Biochemist: A glutamate projects from a strand at this site, with a tyrosine nearby and an acidic helix alongside. The target is a bacterial nuclear transport factor 2 family protein: MKTLSILLFSLIAFNVFAQKGTVQEKQSFDEYKEVAKALQPYIESAKTGDGKLSRSAFYAHAHVVGSVNGEVYNVTADQFEDIVSEGGPSKNVEHHIAWIDISGPAAAAKVEFYDWGGFRFTDFFVLYKENGKWKISGKVYNSHANN

The starting design is a 94-residue minibinder: GIEDVAAQVRAPRGKVSDEQKAMIRKVVKALRNGEVTAENVDRYLEEADQAKGDPDAKEIIISALRVVRDNMGKLSPQDIQFLRRLLIKLLLSN

The predicted pose of the binder on its target:
């Protein structure tokens, strides 16, 4: 019966698809925690002004592009280390991770910072997992008045 | 004002000398620590003028110090941070 065989195949395919979705959701949540953990050295460096700590979150050849009051900065992660160190600590900085989106070894994230150097920042990250470790491969950002 | 400093930082210039980089680091540190005062700002201006190197870089350092001098006590923390970041951008230019 051709119609019954099509229906049975569709039900089998649906069940396999649903099971993969459940495994995917568990793996996505575990990976969410790992990406969030990989962002923590960067996030902590906003408070401490520890440029070396910030740098440790990035790949060797990672790049950072963004603006402060419309002034564009287009720098390497090594140069961004200097920006963080020369900026010094921000004792009252707050953050929240707005979202993390993960596809296998690739991820993107948005982090909002409040009162970092007297500004609010919107940071967009791209990350990659290599040899079991997530690292930032790029960051783009924009500044806002700290309100 | 600050926008004039920002415009100067964006403009093409020669290479910033090692003397000028040392002066920039000194000024950035002093601004970060609240150490530039009405009593000492003219010493910073004199040191910036004496640092040998690119004349456009010199004018940027002097212009930033003039903004601080001419607006002593009136600049917000955000204004000071922005001036420091502009000087860091100059420092990092090769």

How do they meet?

Structural biologist: Mostly through the binder's fifth helix, with contacts from its first two. Every structure and binding outcome here is computed, not measured. Each candidate makes swaps in the parent, the best binder so far.

Biochemist: What does R85L/K89L do?

Structural biologist: Both positions are on helix five. Arg85 rests on target Val68 and has a backbone hydrogen bond with Tyr73. Lys89 forms a salt bridge with that strand glutamate, Glu71, hydrogen-bonds to the target's Val72 backbone and leans on Tyr73. The candidate is predicted to bind worse, with no reliable pose. Leucine side chains cannot make polar links, but neither swap can be blamed alone.

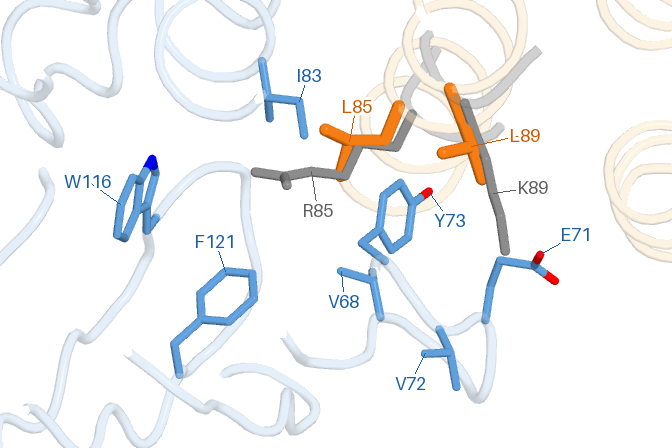
R85L/K89L, with old side chains gray, new ones orange and target residues, including Val68, Glu71 and Tyr73, blue. These views use one predicted model apiece and draw its polar contacts as dashes; only those that persist from model to model count as bonds in the text.

Biochemist: And R85M?

Structural biologist: This replaces the same arginine beside target Val68 and Tyr73. It is predicted to bind far better and becomes the parent. Met85 keeps the backbone bond and nestles against both residues, suggesting that this greasy patch prefers a flexible, uncharged chain. Binder Arg25 and Leu91 gain contact with target Glu86, while Arg32 loses its hydrogen bond there.

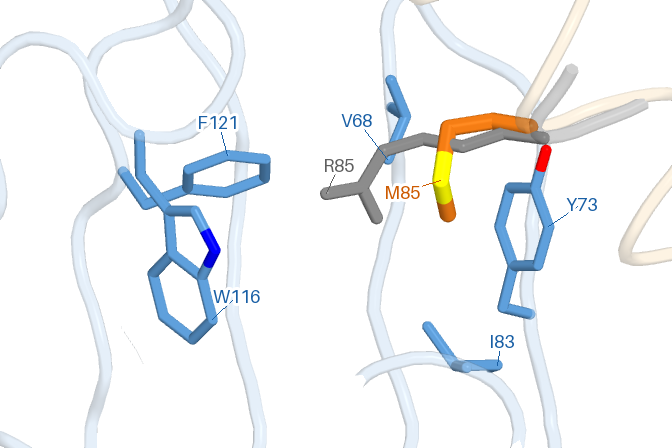
R85M among target Val68, Tyr73, Ile83, Trp116 and Phe121.

Biochemist: What about K89W?

Structural biologist: Lys89 still engages target Glu71, Val72 and Tyr73. With tryptophan, the design is predicted to bind far worse and cannot be placed with confidence. A bulky neutral ring probably cannot replace the charged tip.

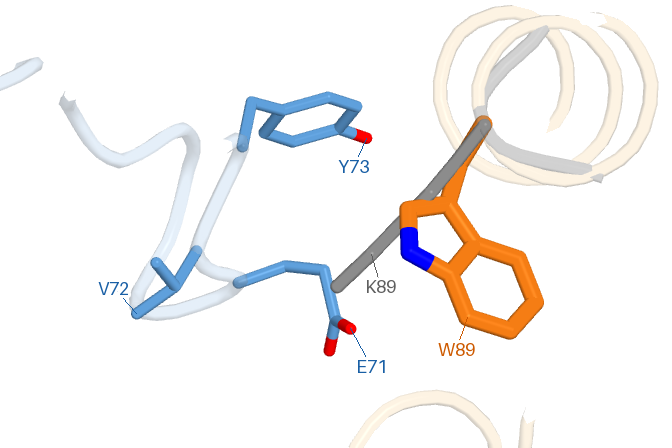
K89W laid onto the parent's pose, beside target Glu71, Val72 and Tyr73.

Biochemist: How does R25F/K89R fare?

Structural biologist: Besides that lysine, it changes Arg25 on helix two, which pairs with target Glu86. It is predicted to bind far worse. No dependable pose emerges, so losing the Glu86 salt bridge is only a possible cause.

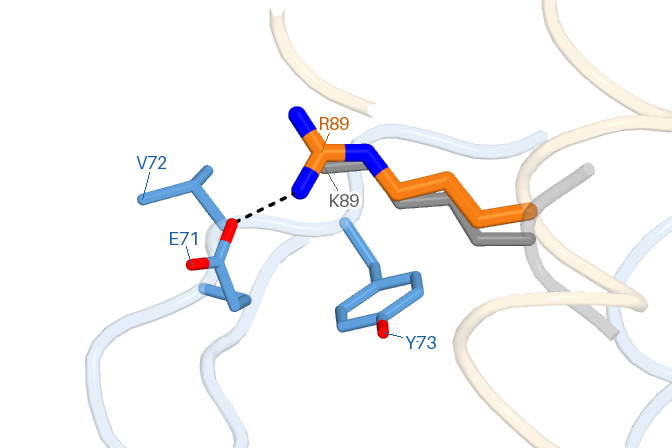
K89R near target Glu71, Val72 and Tyr73.

Biochemist: What happens with Q81T/F82V?

Structural biologist: On helix five, Gln81 touches target Gly117 and Phe119, while Phe82 covers target Val68, Asn69 and Glu71. The pair is predicted to bind better, and both swaps carry forward. Thr81 adds a hydrogen bond to the Gly117 backbone, Val82 sits against Asn69 and Phe119, and binder Val28 and Met85 reach target Glu86 and Ile83, respectively. Smaller side chains may seat the helix more snugly, though their contributions cannot be separated.

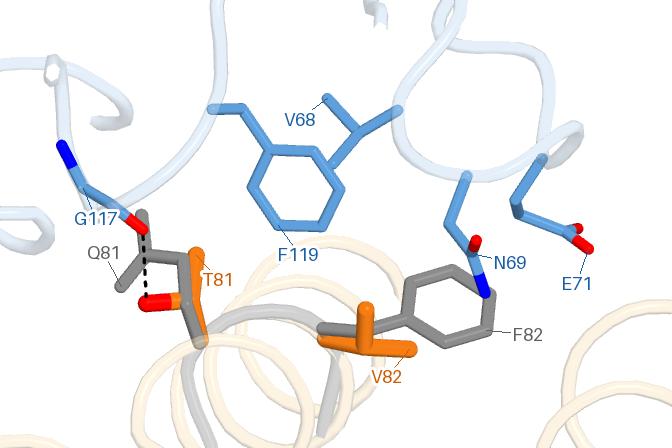
Q81T/F82V with target Val68, Asn69, Glu71, Gly117 and Phe119.

Biochemist: And L86M/K89R?

Structural biologist: Binder Leu86, like Lys89 a turn away, contacts target Glu71 and Tyr73. Predicted binding is about the same, so the parent stays. Met86 only grazes Tyr73, while Arg89 reproduces the lysine's contacts. Arginine thus seems acceptable, which casts suspicion on R25F in the earlier pair.

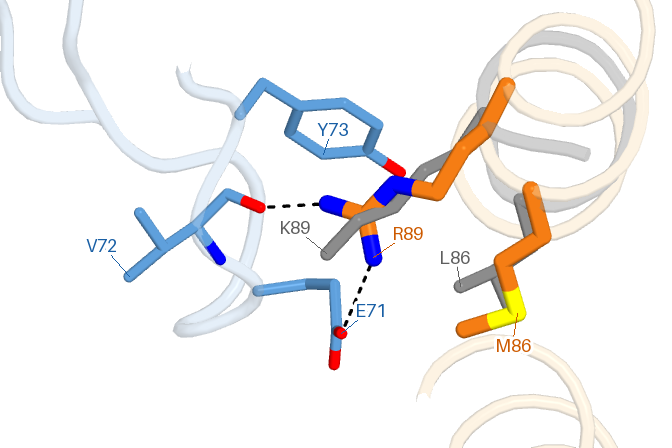
L86M/K89R beside target Glu71, Val72 and Tyr73.

Biochemist: What does L92E change?

Structural biologist: Leu92, near the end of helix five, lies against Gln79, Asp82 and Ile83 on the target's helix. This candidate is predicted to bind far worse. The glutamate still reaches Gln79 and Ile83, but brings negative charge close to Asp82, so repulsion is a likely contributor.

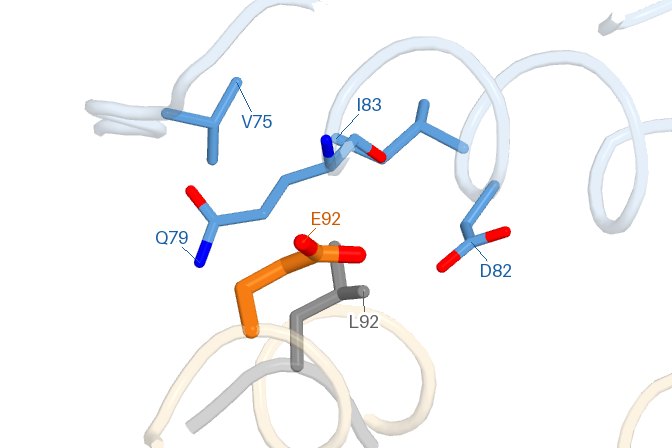
L92E among target Val75, Gln79, Asp82 and Ile83.

Biochemist: How about K89N?

Structural biologist: The lysine linking target Glu71, Val72 and Tyr73 becomes a short amide, and the design is predicted to bind worse. Asn89 retains only the Tyr73 contact, presumably lacking the reach and charge for the others.

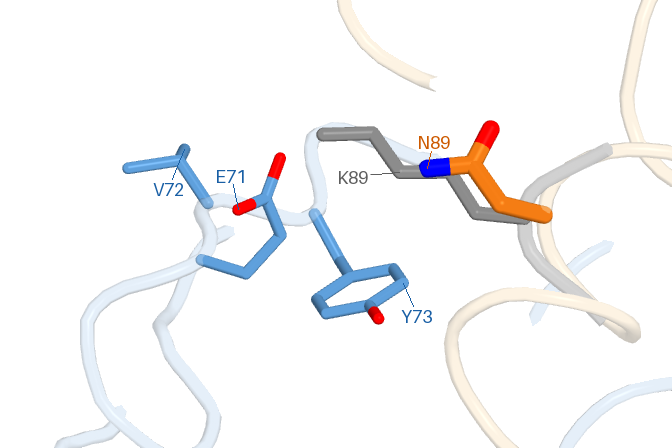
K89N facing target Glu71, Val72 and Tyr73.

Biochemist: And K89H?

Structural biologist: Replacing that same strand-binding lysine with histidine gives a design predicted to bind far worse. His89, probably neutral, also touches only target Tyr73, and binder Arg10 stops packing against target Glu71. Touching the tyrosine appears insufficient.

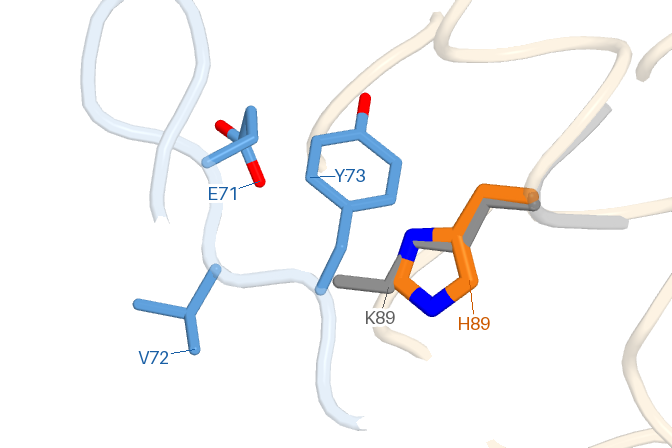
K89H alongside target Glu71, Val72 and Tyr73.

Biochemist: What comes of K15E?

Structural biologist: Lys15 sits in a binder loop without lasting target contact. Predicted binding is essentially unchanged, and the swap is not kept. Glutamate finds no partner either, so charge here seems to matter little.

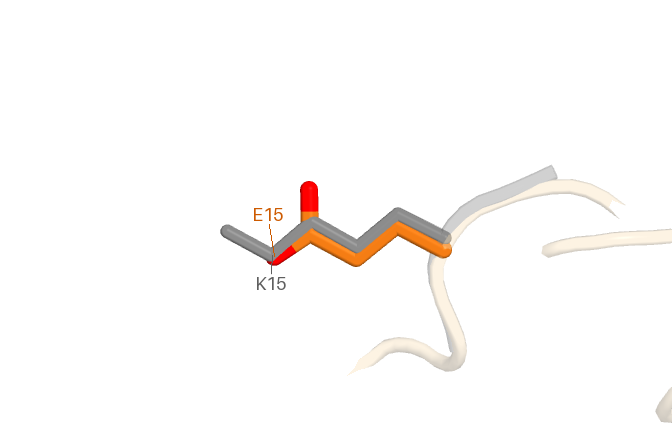
K15E, with no target residue close enough to draw.

Biochemist: What about L86K/L92F?

Structural biologist: Leu86 meets the target's strand at Glu71 and Tyr73, and Leu92 meets its helix. The combination is predicted to bind far worse. Lys86 forms a salt bridge with Glu71 while binder Arg10 loses its own, and binder Arg25 loses packing against target Glu86. Phe92 keeps the helix contacts and adds target Val75. Competition for Glu71 or the ring's bulk could be responsible.

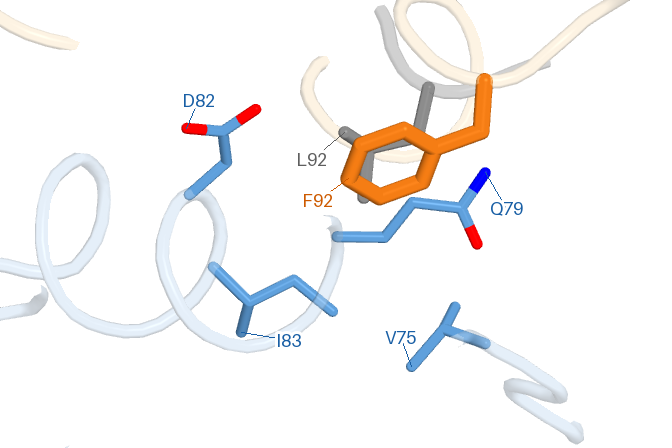
L92F against target Val75, Gln79, Asp82 and Ile83.

Biochemist: And V28I/R32K?

Structural biologist: On helix two, Val28 touches target Glu86, while in this parent Arg32 bonds to that residue's backbone and lies over target Gly88 and Pro89. The candidate is predicted to bind about as well, leaving the parent in place. Ile28 just brushes Glu86, and Lys32 keeps the loop contacts, bonding to the Pro89 backbone instead. This edge apparently tolerates conservative swaps.

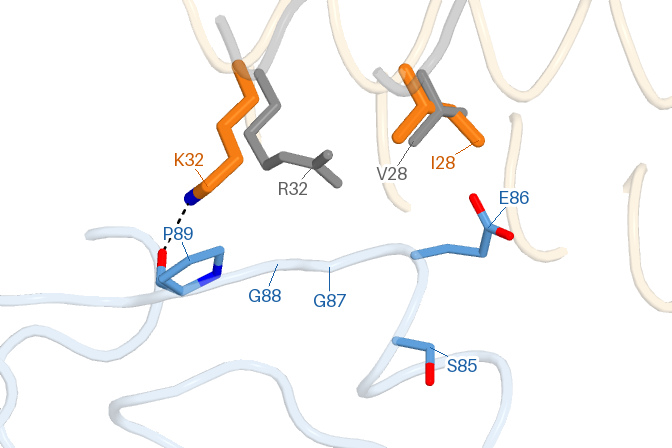
V28I/R32K along the target's stretch from Ser85 to Pro89.

Biochemist: How does Q78D do?

Structural biologist: Gln78, early in helix five, hydrogen-bonds to the backbone of target Gly118 and touches Phe119. The aspartate version is predicted to bind far worse. Only the Phe119 contact survives, probably because aspartate is shorter and cannot donate a hydrogen bond.

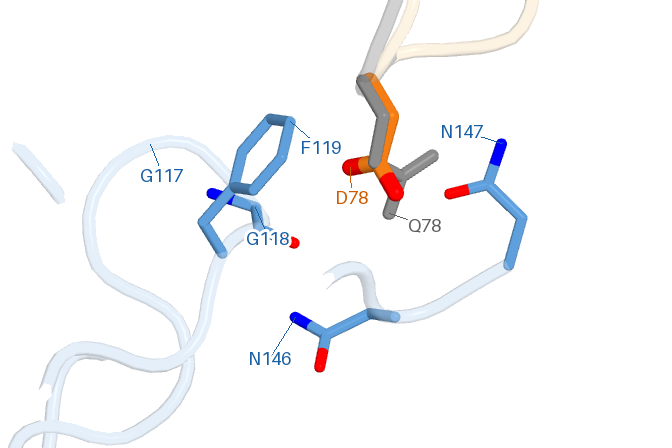
Q78D near target Gly117, Gly118, Phe119, Asn146 and Asn147.

Biochemist: What happens with R10L/I88E?

Structural biologist: Arg10, on helix one, pairs with target Glu71, and Ile88, on helix five, rests on target Ile83 and Glu86. This design is predicted to bind far worse, and its placement is uncertain. Removing a salt bridge or aiming an acid at an acidic helix could each explain that.

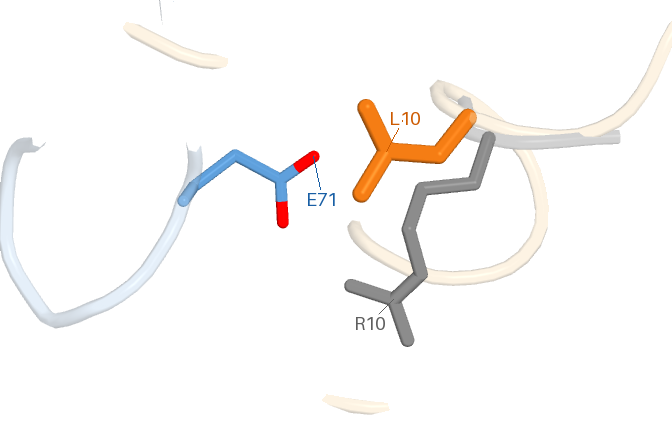
R10L laid onto the parent's pose, beside target Glu71.

Biochemist: And T81V?

Structural biologist: Thr81 touches target Gly117 and Phe119 and bonds to the glycine's backbone. With valine, the binder is predicted to bind worse. The similar shape preserves both packing contacts but the hydrogen bond goes, suggesting that the hydroxyl matters. Binder Leu91 also leaves target Glu86.

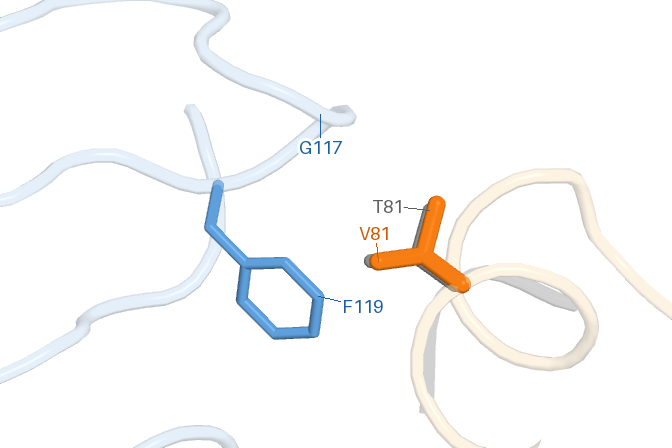
T81V against target Gly117 and Phe119.

Biochemist: What does L92K do?

Structural biologist: It replaces the leucine lying on target Gln79, Asp82 and Ile83, and is predicted to bind far worse. Lys92 gains a salt bridge with Asp82 but gives up Gln79 and Ile83. Since both charges fare badly here, nonpolar packing is probably what counts.

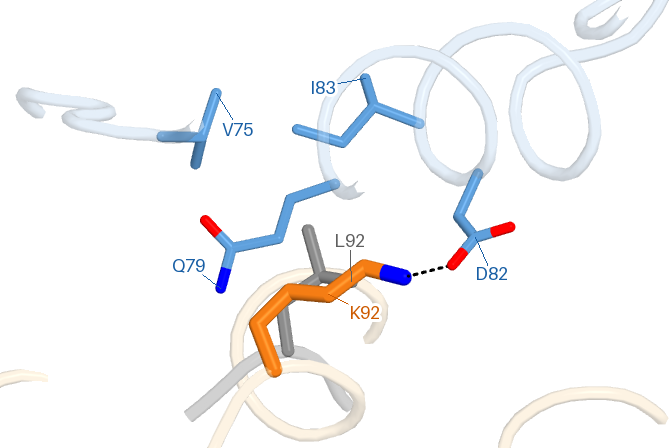
L92K with target Val75, Gln79, Asp82 and Ile83.

Biochemist: How about P77Q?

Structural biologist: Pro77, near the start of helix five, has no consistent target contact. The candidate is predicted to bind better and becomes the parent. Gln77 reaches target Gly117 and Gly118, and binder Gln78 gains a hydrogen bond to the backbone of target Ala145, although binder Val28 leaves target Glu86. A broader hold on these loops may explain the gain.

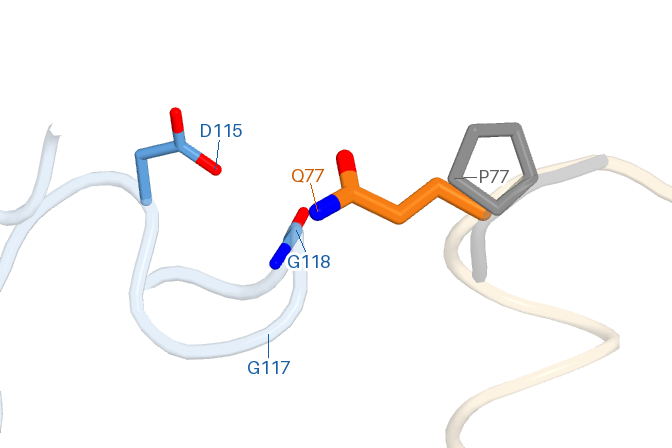
P77Q near target Asp115, Gly117 and Gly118.

Biochemist: Which design ranks highest overall?

Structural biologist: The one carrying P77Q/Q81T/F82V/R85M, predicted to bind far better than the start, with a confidently modelled interface: GIEDVAAQVRAPRGKVSDEQKAMIRKVVKALRNGEVTAENVDRYLEEADQAKGDPDAKEIIISALRVVRDNMGKLSQQDITVLRMLLIKLLLSN

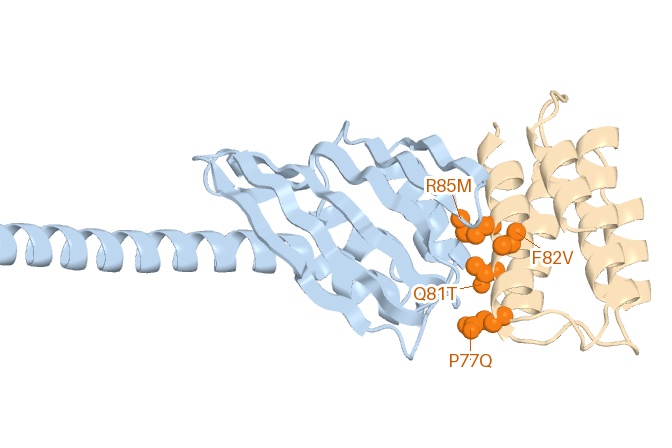
The whole complex, with the target pale blue, the binder pale orange and side chains that differ from the start as orange spheres.

Biochemist: So what does this target want from a binder?

Structural biologist: The predictions favor a helix with a nonpolar face: Met85 against target Val68 and Tyr73, with Ile88 and Leu92 around target Ile83. They favor a long, positive side chain at binder position 89 for target Glu71 and the Val72 backbone. Binder Arg10 and Arg25 add salt bridges to target Glu71 and Glu86, though, like Ile88, neither is swapped alone. Along the target's Gly117 to Phe119 loop, the preference is for neutral polar residues, Gln77, Gln78 and Thr81, with Val82 beside them. The predictions argue against either charge at binder position 92, neutral residues at 89, aspartate at 78 and losing the hydroxyl at 81.